Substitutions in a minibinder against inosine triphosphate pyrophosphatase

The target is inosine triphosphate pyrophosphatase from Mesangiospermae: MSGGYPPSPSSLPSQSSPSGNEEAMRVLTRPVTFVTGNAKKLEEVRAILGNSIPFQSLRLDLPELQGEPEEISKGKARLAATEVNGPVLVEDTCLCFNALNGLPGKIRKWFLQKIGHEGLNNLLMAYEDKSAYAACVFSLALGPNTEPLTFVGKTMVNFCAL

The starting minibinder is: DDEDEEEDEEALEEMMNIVKETPEYQELDPEEKKLFMIQLAILILIAKEMGTFDFNSKKIRKLLKSPEGRRLLRRIVRKVRRYLRKRR

Modelled complex:
Amino acid sequence: MSGGYPPSPSSLPSQSSPSGNEEAMRVLTRPVTFVTGNAKKLEEVRAILGNSIPFQSLRLDLPELQGEPEEISKGKARLAATEVNGPVLVEDTCLCFNALNGLPGKIRKWFLQKIGHEGLNNLLMAYEDKSAYAACVFSLALGPNTEPLTFVGKTMVNFCAL
Amino acid sequence: DDEDEEEDEEALEEMMNIVKETPEYQELDPEEKKLFMIQLAILILIAKEMGTFDFNSKKIRKLLKSPEGRRLLRRIVRKVRRYLRKRR
């Protein structure tokens, strides 16, 4: 929405305008907030974007969600965009065992903290399929009530070598 | 390792400068340029996290000058424009 100069009456099927659409301006006029507590990831984004794009970081106390990686990431982006009232970028990394149908997923850090690499390996010993993959998921939301755009990278990992 | 990270930052900066000189980037309007750079950054970060990105500046320059590298940039442009059509 578009809203720079919208006529309120729907006199024509033509679409206007960007003024009520502060959403389009979010990339142009407001900083994108990278929601992270990871200083190394913040530095990496700064190195790539430089000073050509308004950019800031913020640590938010958001609920930990579990579910499919893309849906978790979109949910996090929606919550963050509402909290910031502006454009956001969120990131999560999931560890997924095929024998466990993608678990532990996003809560992998909790599992590692509680039972360690050995504990996770022990879970897999009950299954013939030892394969795993890591999923790195980013979601960009241009503002509150906007549909996030999600990017996913997956790679097979040998968890025993981790 | 600290030296590897400084070399990576210099290579990234050079890569971004090369990308900004391409026709694919230069024909974009300001809103498109910003979204393009954000998407490119996301793809690079994903590749780094997955261990599939080599921060060798010679390889990066060769890729960006290759037909394959330009196809990648045009793919990003198409995604940027598709997303913005939904907002405009």

All structures and outcomes here are computed rather than measured, and real binding may differ.

1. E31D+L45K scores about level with the starting sequence, which remains the working design. Binder residue 31 trades side-chain packing against target L28 for a salt bridge to R26 and hydrogen bonds to the nearby target backbone. Lysine at 45 pairs with target E44 but gives up leucine's contacts with target V45 and I48, and binder E49 loses its salt bridge to target K41. The gains and losses may cancel.

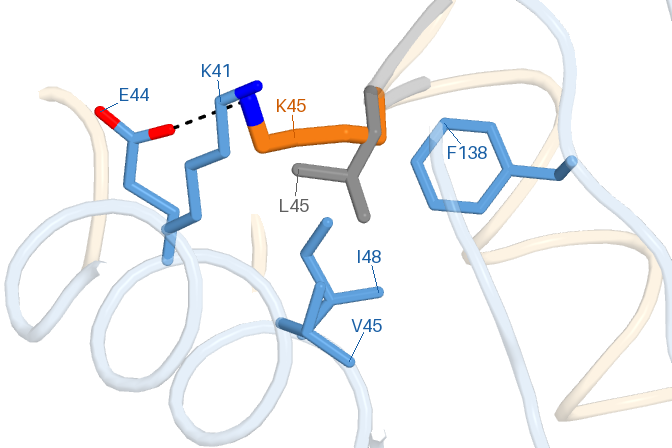
L45K is shown with the old side chain gray, the new one orange, and target K41, E44, V45, I48 and F138 blue. Throughout, dashed lines are the polar contacts of just the one model drawn; only those that persist from model to model count as bonds in the text.

2. K20Q+A41L is predicted to impair binding and is dropped. Binder K20 only grazes target S52, whereas A41, in binder helix 3, sits against target I48 and L49. Leucine may be too bulky there, but the mutant cannot be placed reliably, and neither substitution is tested alone.

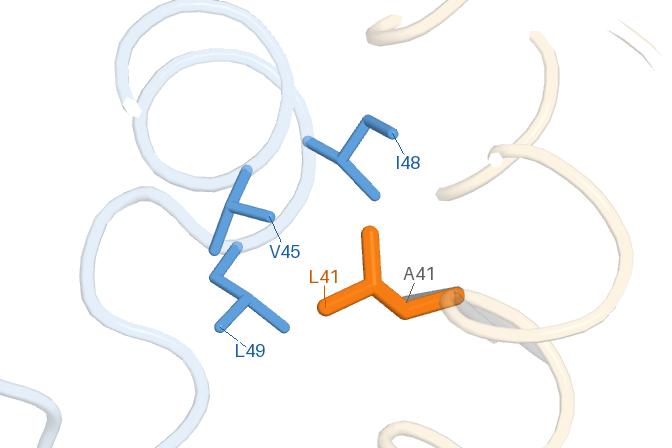
A41L is shown beside target V45, I48 and L49.

3. I46K scores far below the working design. The original isoleucine rests on F138, F151 and V152 in the target's strands. No dependable binding arrangement emerges with lysine, plausibly because burying a charge against this nonpolar surface is costly. The binder keeps I46.

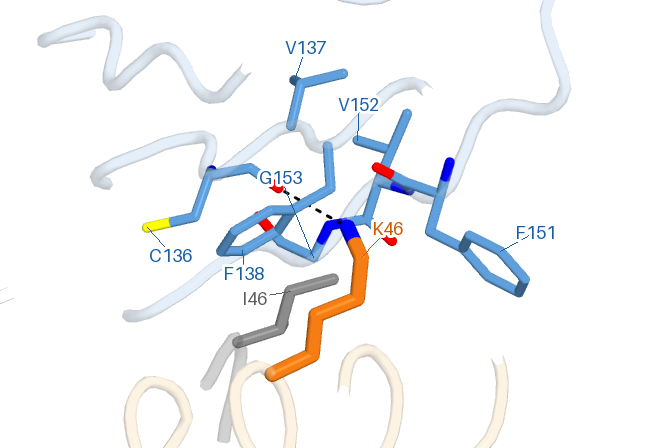
I46K is shown with target C136, F138, F151 and V152.

4. K20F+I42L is predicted to impair binding severely and is discarded. Binder K20 is peripheral, but I42 nestles among target L89, F138 and F151. Leucine has the same volume with different branching, so shape may matter here. However, the mutant's placement is uncertain, and K20F could also be responsible.

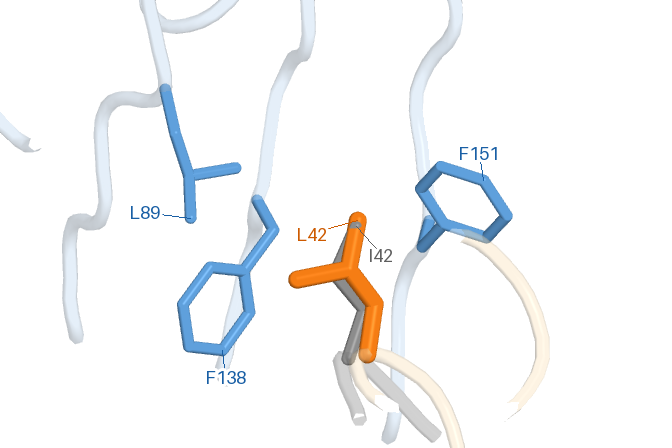
I42L is shown among target L89, F138 and F151.

5. I44A leaves predicted binding essentially unchanged. Binder I44 leans on target I48, which alanine hardly reaches. That contact seems dispensable, perhaps because binder L12, M16, A41 and L45 also cover the same target residue. The working design retains isoleucine.

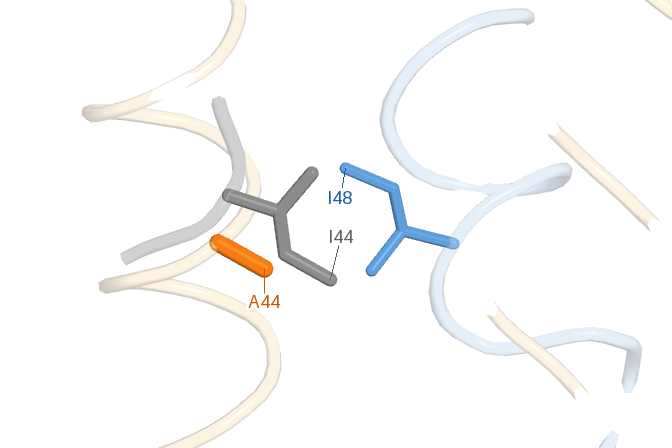
I44A is shown next to target I48.

6. Q39Y+I42W scores far below the working design and is set aside. Both original residues touch target F151, and binder I42 also meets target L89 and F138. Two large rings could overcrowd this patch, though there is no reliable model of the complex to confirm it.

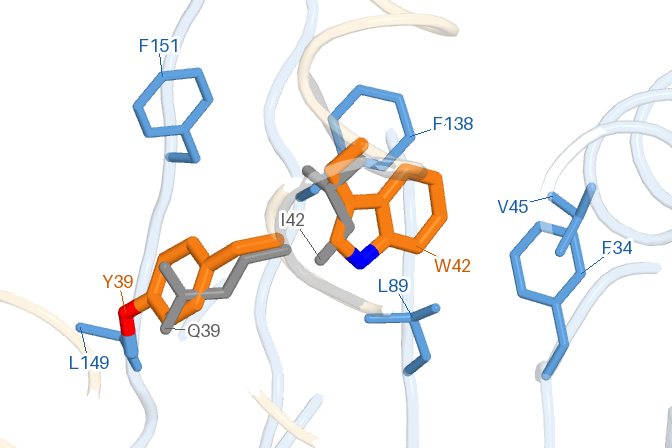
Q39Y+I42W is shown with target F34, V45, L89, F138, L149 and F151.

7. R87L is predicted to improve binding and joins the working design. Near the end of binder helix 5, arginine brushes target N21 and L142, while leucine only brushes L142. These faint contacts do not explain the gain.

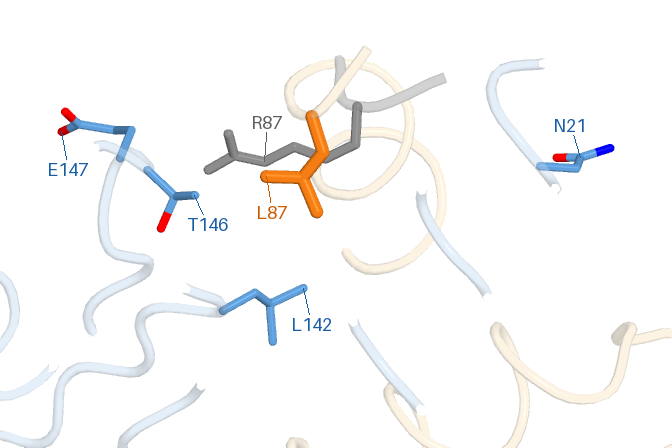
R87L is shown near target N21, L142, T146 and E147.

8. K34E+L35Y+K79R scores below the working design and is not kept. Glutamate at 34 replaces glancing contacts with hydrogen bonds to the backbone of target V27 and L28, while binder E31 shifts from target M25 and L28 to V27. Tyrosine at 35 keeps leucine's target partners, L28 and L142. Arginine at 79 holds target F151 but loses L149. The lost nonpolar packing may outweigh the new hydrogen bonds.

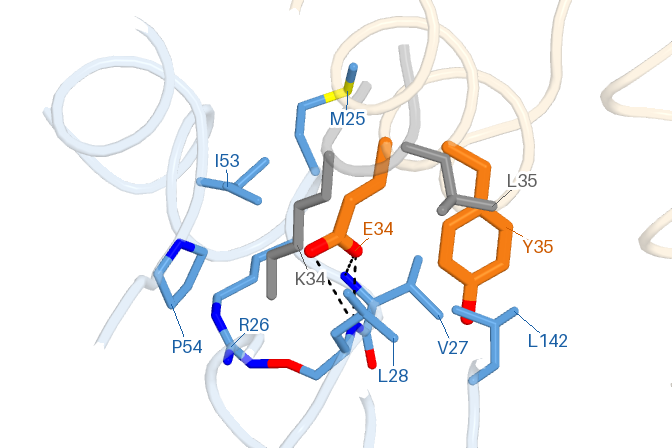
K34E+L35Y is shown with target M25, V27, L28, I53 and L142.

9. With L12I+E13R, predicted binding improves, and both substitutions carry forward. In binder helix 1, residue 12 touches target I48 before and after, while residue 13 has no lasting target contact in either form. A subtler fit or the reduced negative charge of this acidic helix might help, but the contacts reveal no cause.

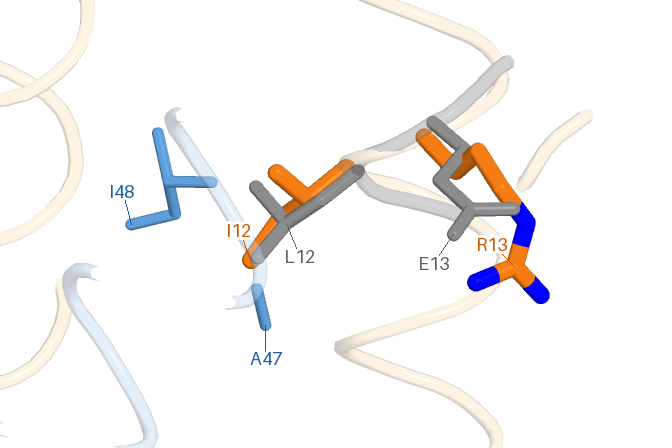
L12I+E13R is shown with target A47 and I48.

10. M50L scores above the working design and is adopted. Leucine preserves methionine's contacts with target C136, G153, K154 and T155 and adds A134. Around it, binder I46 reaches target C136, binder E49 hydrogen-bonds to target T93, and binder T52 meets target T155. The branched, less flexible side chain may seat this end of helix 3 more snugly on the target's strands.

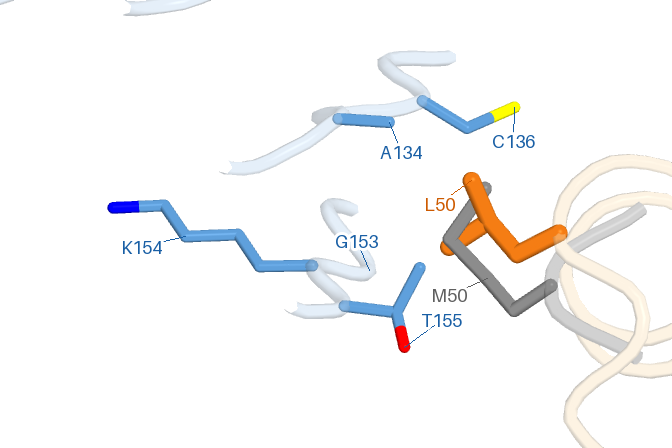
M50L is shown against target A134, C136, G153, K154 and T155.

11. Y83E makes little difference to predicted binding, so tyrosine stays. Glutamate still touches target L149 but loses L142 and the hydrogen bond to the target backbone at E147. Binder K79 also lets go of target T150 and F151. New contacts, from binder I42 to target L140 and from binder L87 to target A24, may compensate.

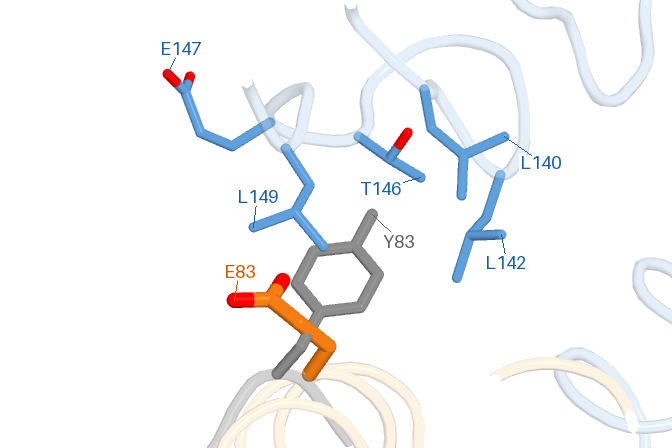
Y83E is shown with target L140, L142, E147 and L149.

12. P30E scores on a par with the working design and is not adopted. Neither proline nor glutamate at this position in helix 3 makes sustained contact with the target, which fits the neutral result.

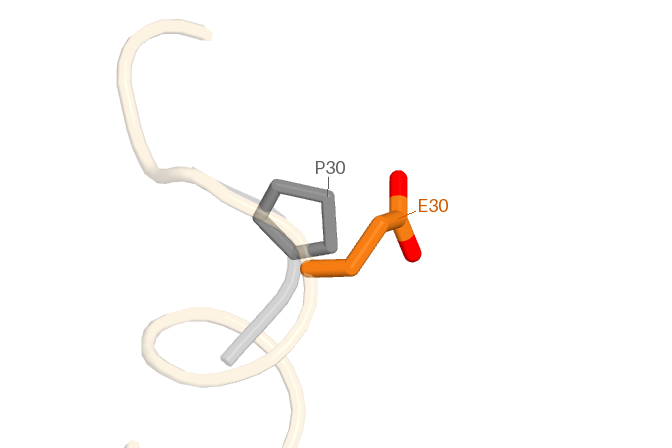
P30E is shown with no target residue close enough to draw.

13. L35V is predicted to impair binding, so leucine remains. The shorter valine touches target L28 in place of L142. Binder M16 and A41 both lose target I48, binder K34 loses target L28, and binder E49 approaches the like-charged target E44. Although helix 5 gains contacts, the pattern suggests that one smaller side chain can loosen packing well beyond its own site.

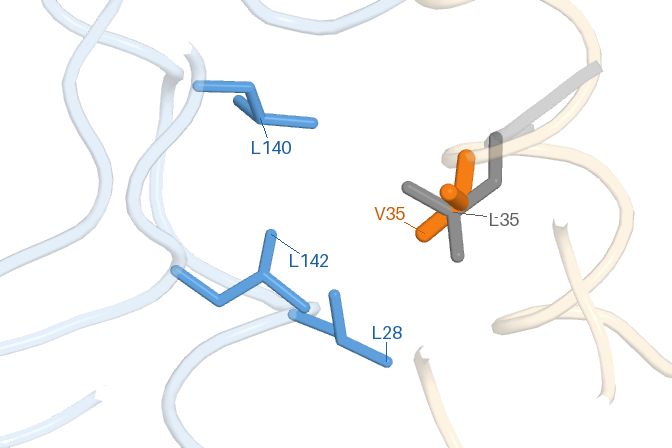
L35V is shown with target L28, L140 and L142.

14. K34R+L35Y+L45R scores far below the working design and is rejected. The binder is modelled in a different position. Its residues 34 and 35 leave target L28, I53 and L142 for the area around target T93 and T155, and residue 45 leaves target E44, V45, I48 and F138 for F151. The larger side chains may not fit the original arrangement. Charge at 45 is a doubtful explanation by itself, since the first mutant tolerates lysine there.

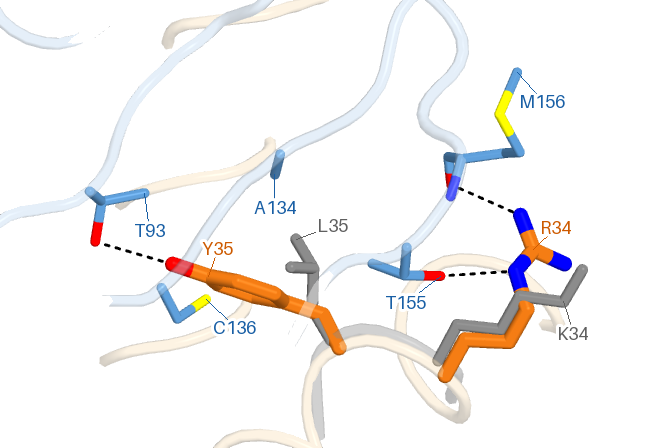
K34R+L35Y is shown with the old binder laid onto the new pose, near target T93, A134, C136, T155 and M156.

15. E9F+Q39I+L45M is predicted to improve binding and becomes the working design. Where binder E9 only skims target A47, phenylalanine lies against target E44, A47 and I48. Isoleucine at 39 gives target F151 a nonpolar partner in place of glutamine, and methionine at 45 keeps target V45, I48 and F138 while releasing E44. Broader hydrophobic coverage may outweigh the contacts lost by binder L35 and K79 and the approach of binder E5 to target E44. No single substitution can be credited.

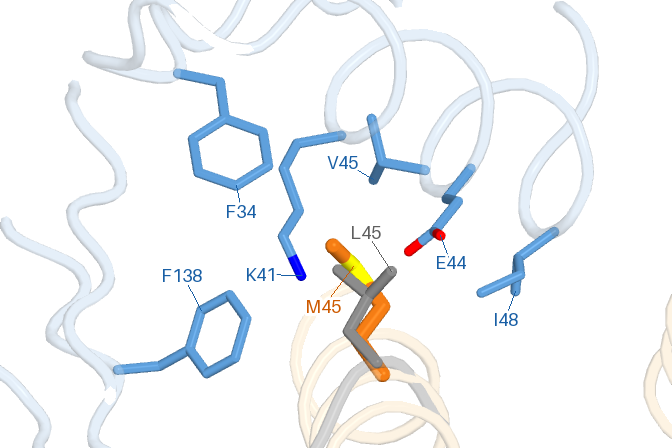
L45M is shown with target F34, K41, E44, V45, I48 and F138.

16. K62E has no appreciable effect on predicted binding and is left out. This position in binder helix 4 makes no persistent target contact with either charge.

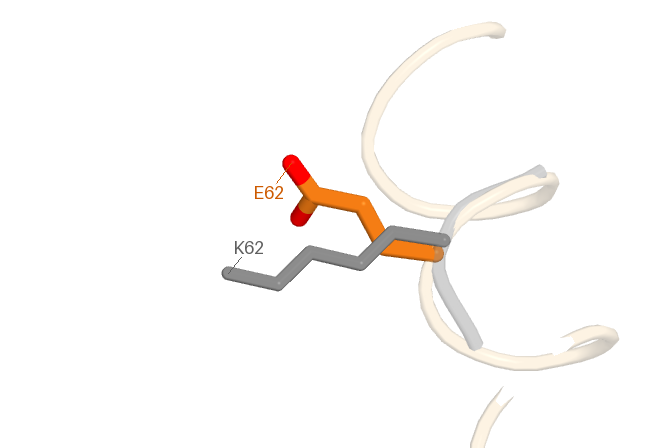
K62E is shown with no target residue within drawing range.

17. P30E+K48R+Y83E scores about the same as the working design, which stands. Binder residue 30 remains out of contact, while arginine at 48 forms a salt bridge to target E44 that lysine lacks in the working design. Glutamate at 83 again loses target L142 and the backbone hydrogen bond to E147. The salt bridge and small packing gains elsewhere may simply offset the losses.

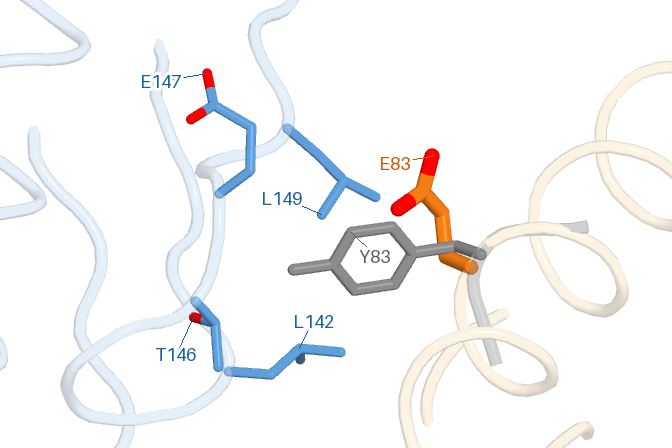
Y83E is shown with target L142, T146, E147 and L149.

The best design is mutant 15, which carries E9F+L12I+E13R+Q39I+L45M+M50L+R87L and scores far above the start, with a confidently predicted interface. Its sequence is: DDEDEEEDFEAIREMMNIVKETPEYQELDPEEKKLFMIILAILIMIAKELGTFDFNSKKIRKLLKSPEGRRLLRRIVRKVRRYLRKLR

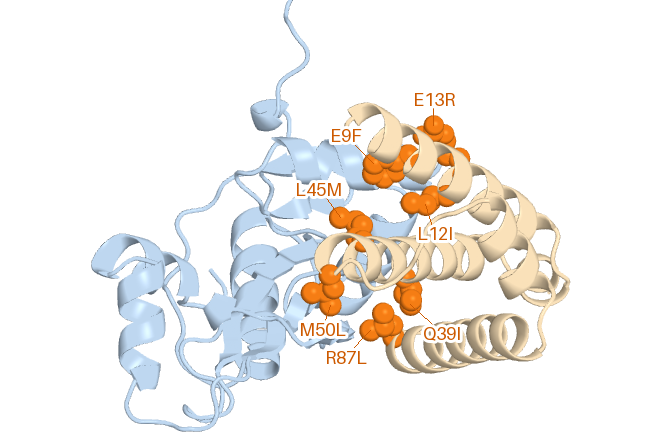
The final complex is shown with the target pale blue, the binder pale orange, and side chains that differ from the start as orange spheres.

For this target, the predictions favor a largely hydrophobic face on binder helix 3, spanning the target helix that bears V45, I48 and L49 and the target strands that bear C136, F138 and F151. Single substitutions support leucine over valine at binder position 35, isoleucine over lysine at 46, and leucine over methionine at 50. Combined substitutions suggest, less firmly, a small residue at 41, isoleucine at 42, and nonpolar side chains at 39 and 45. On the flank, binder F9, I12 and M16 cover target I48, and leucine is preferred to arginine at binder position 87 for unclear reasons.

The predictions argue against placing a positive charge at binder position 46, shortening 35, and probably crowding or reshaping 41 and 42. Binder positions 30, 44, 62 and 83 tolerate the changes tried. Binder E49 supplies polar contacts to target K41 and T93, but mutants that add salt bridges to target R26 or E44 bring no net predicted gain, so well-fitted nonpolar packing appears to be what this surface rewards most.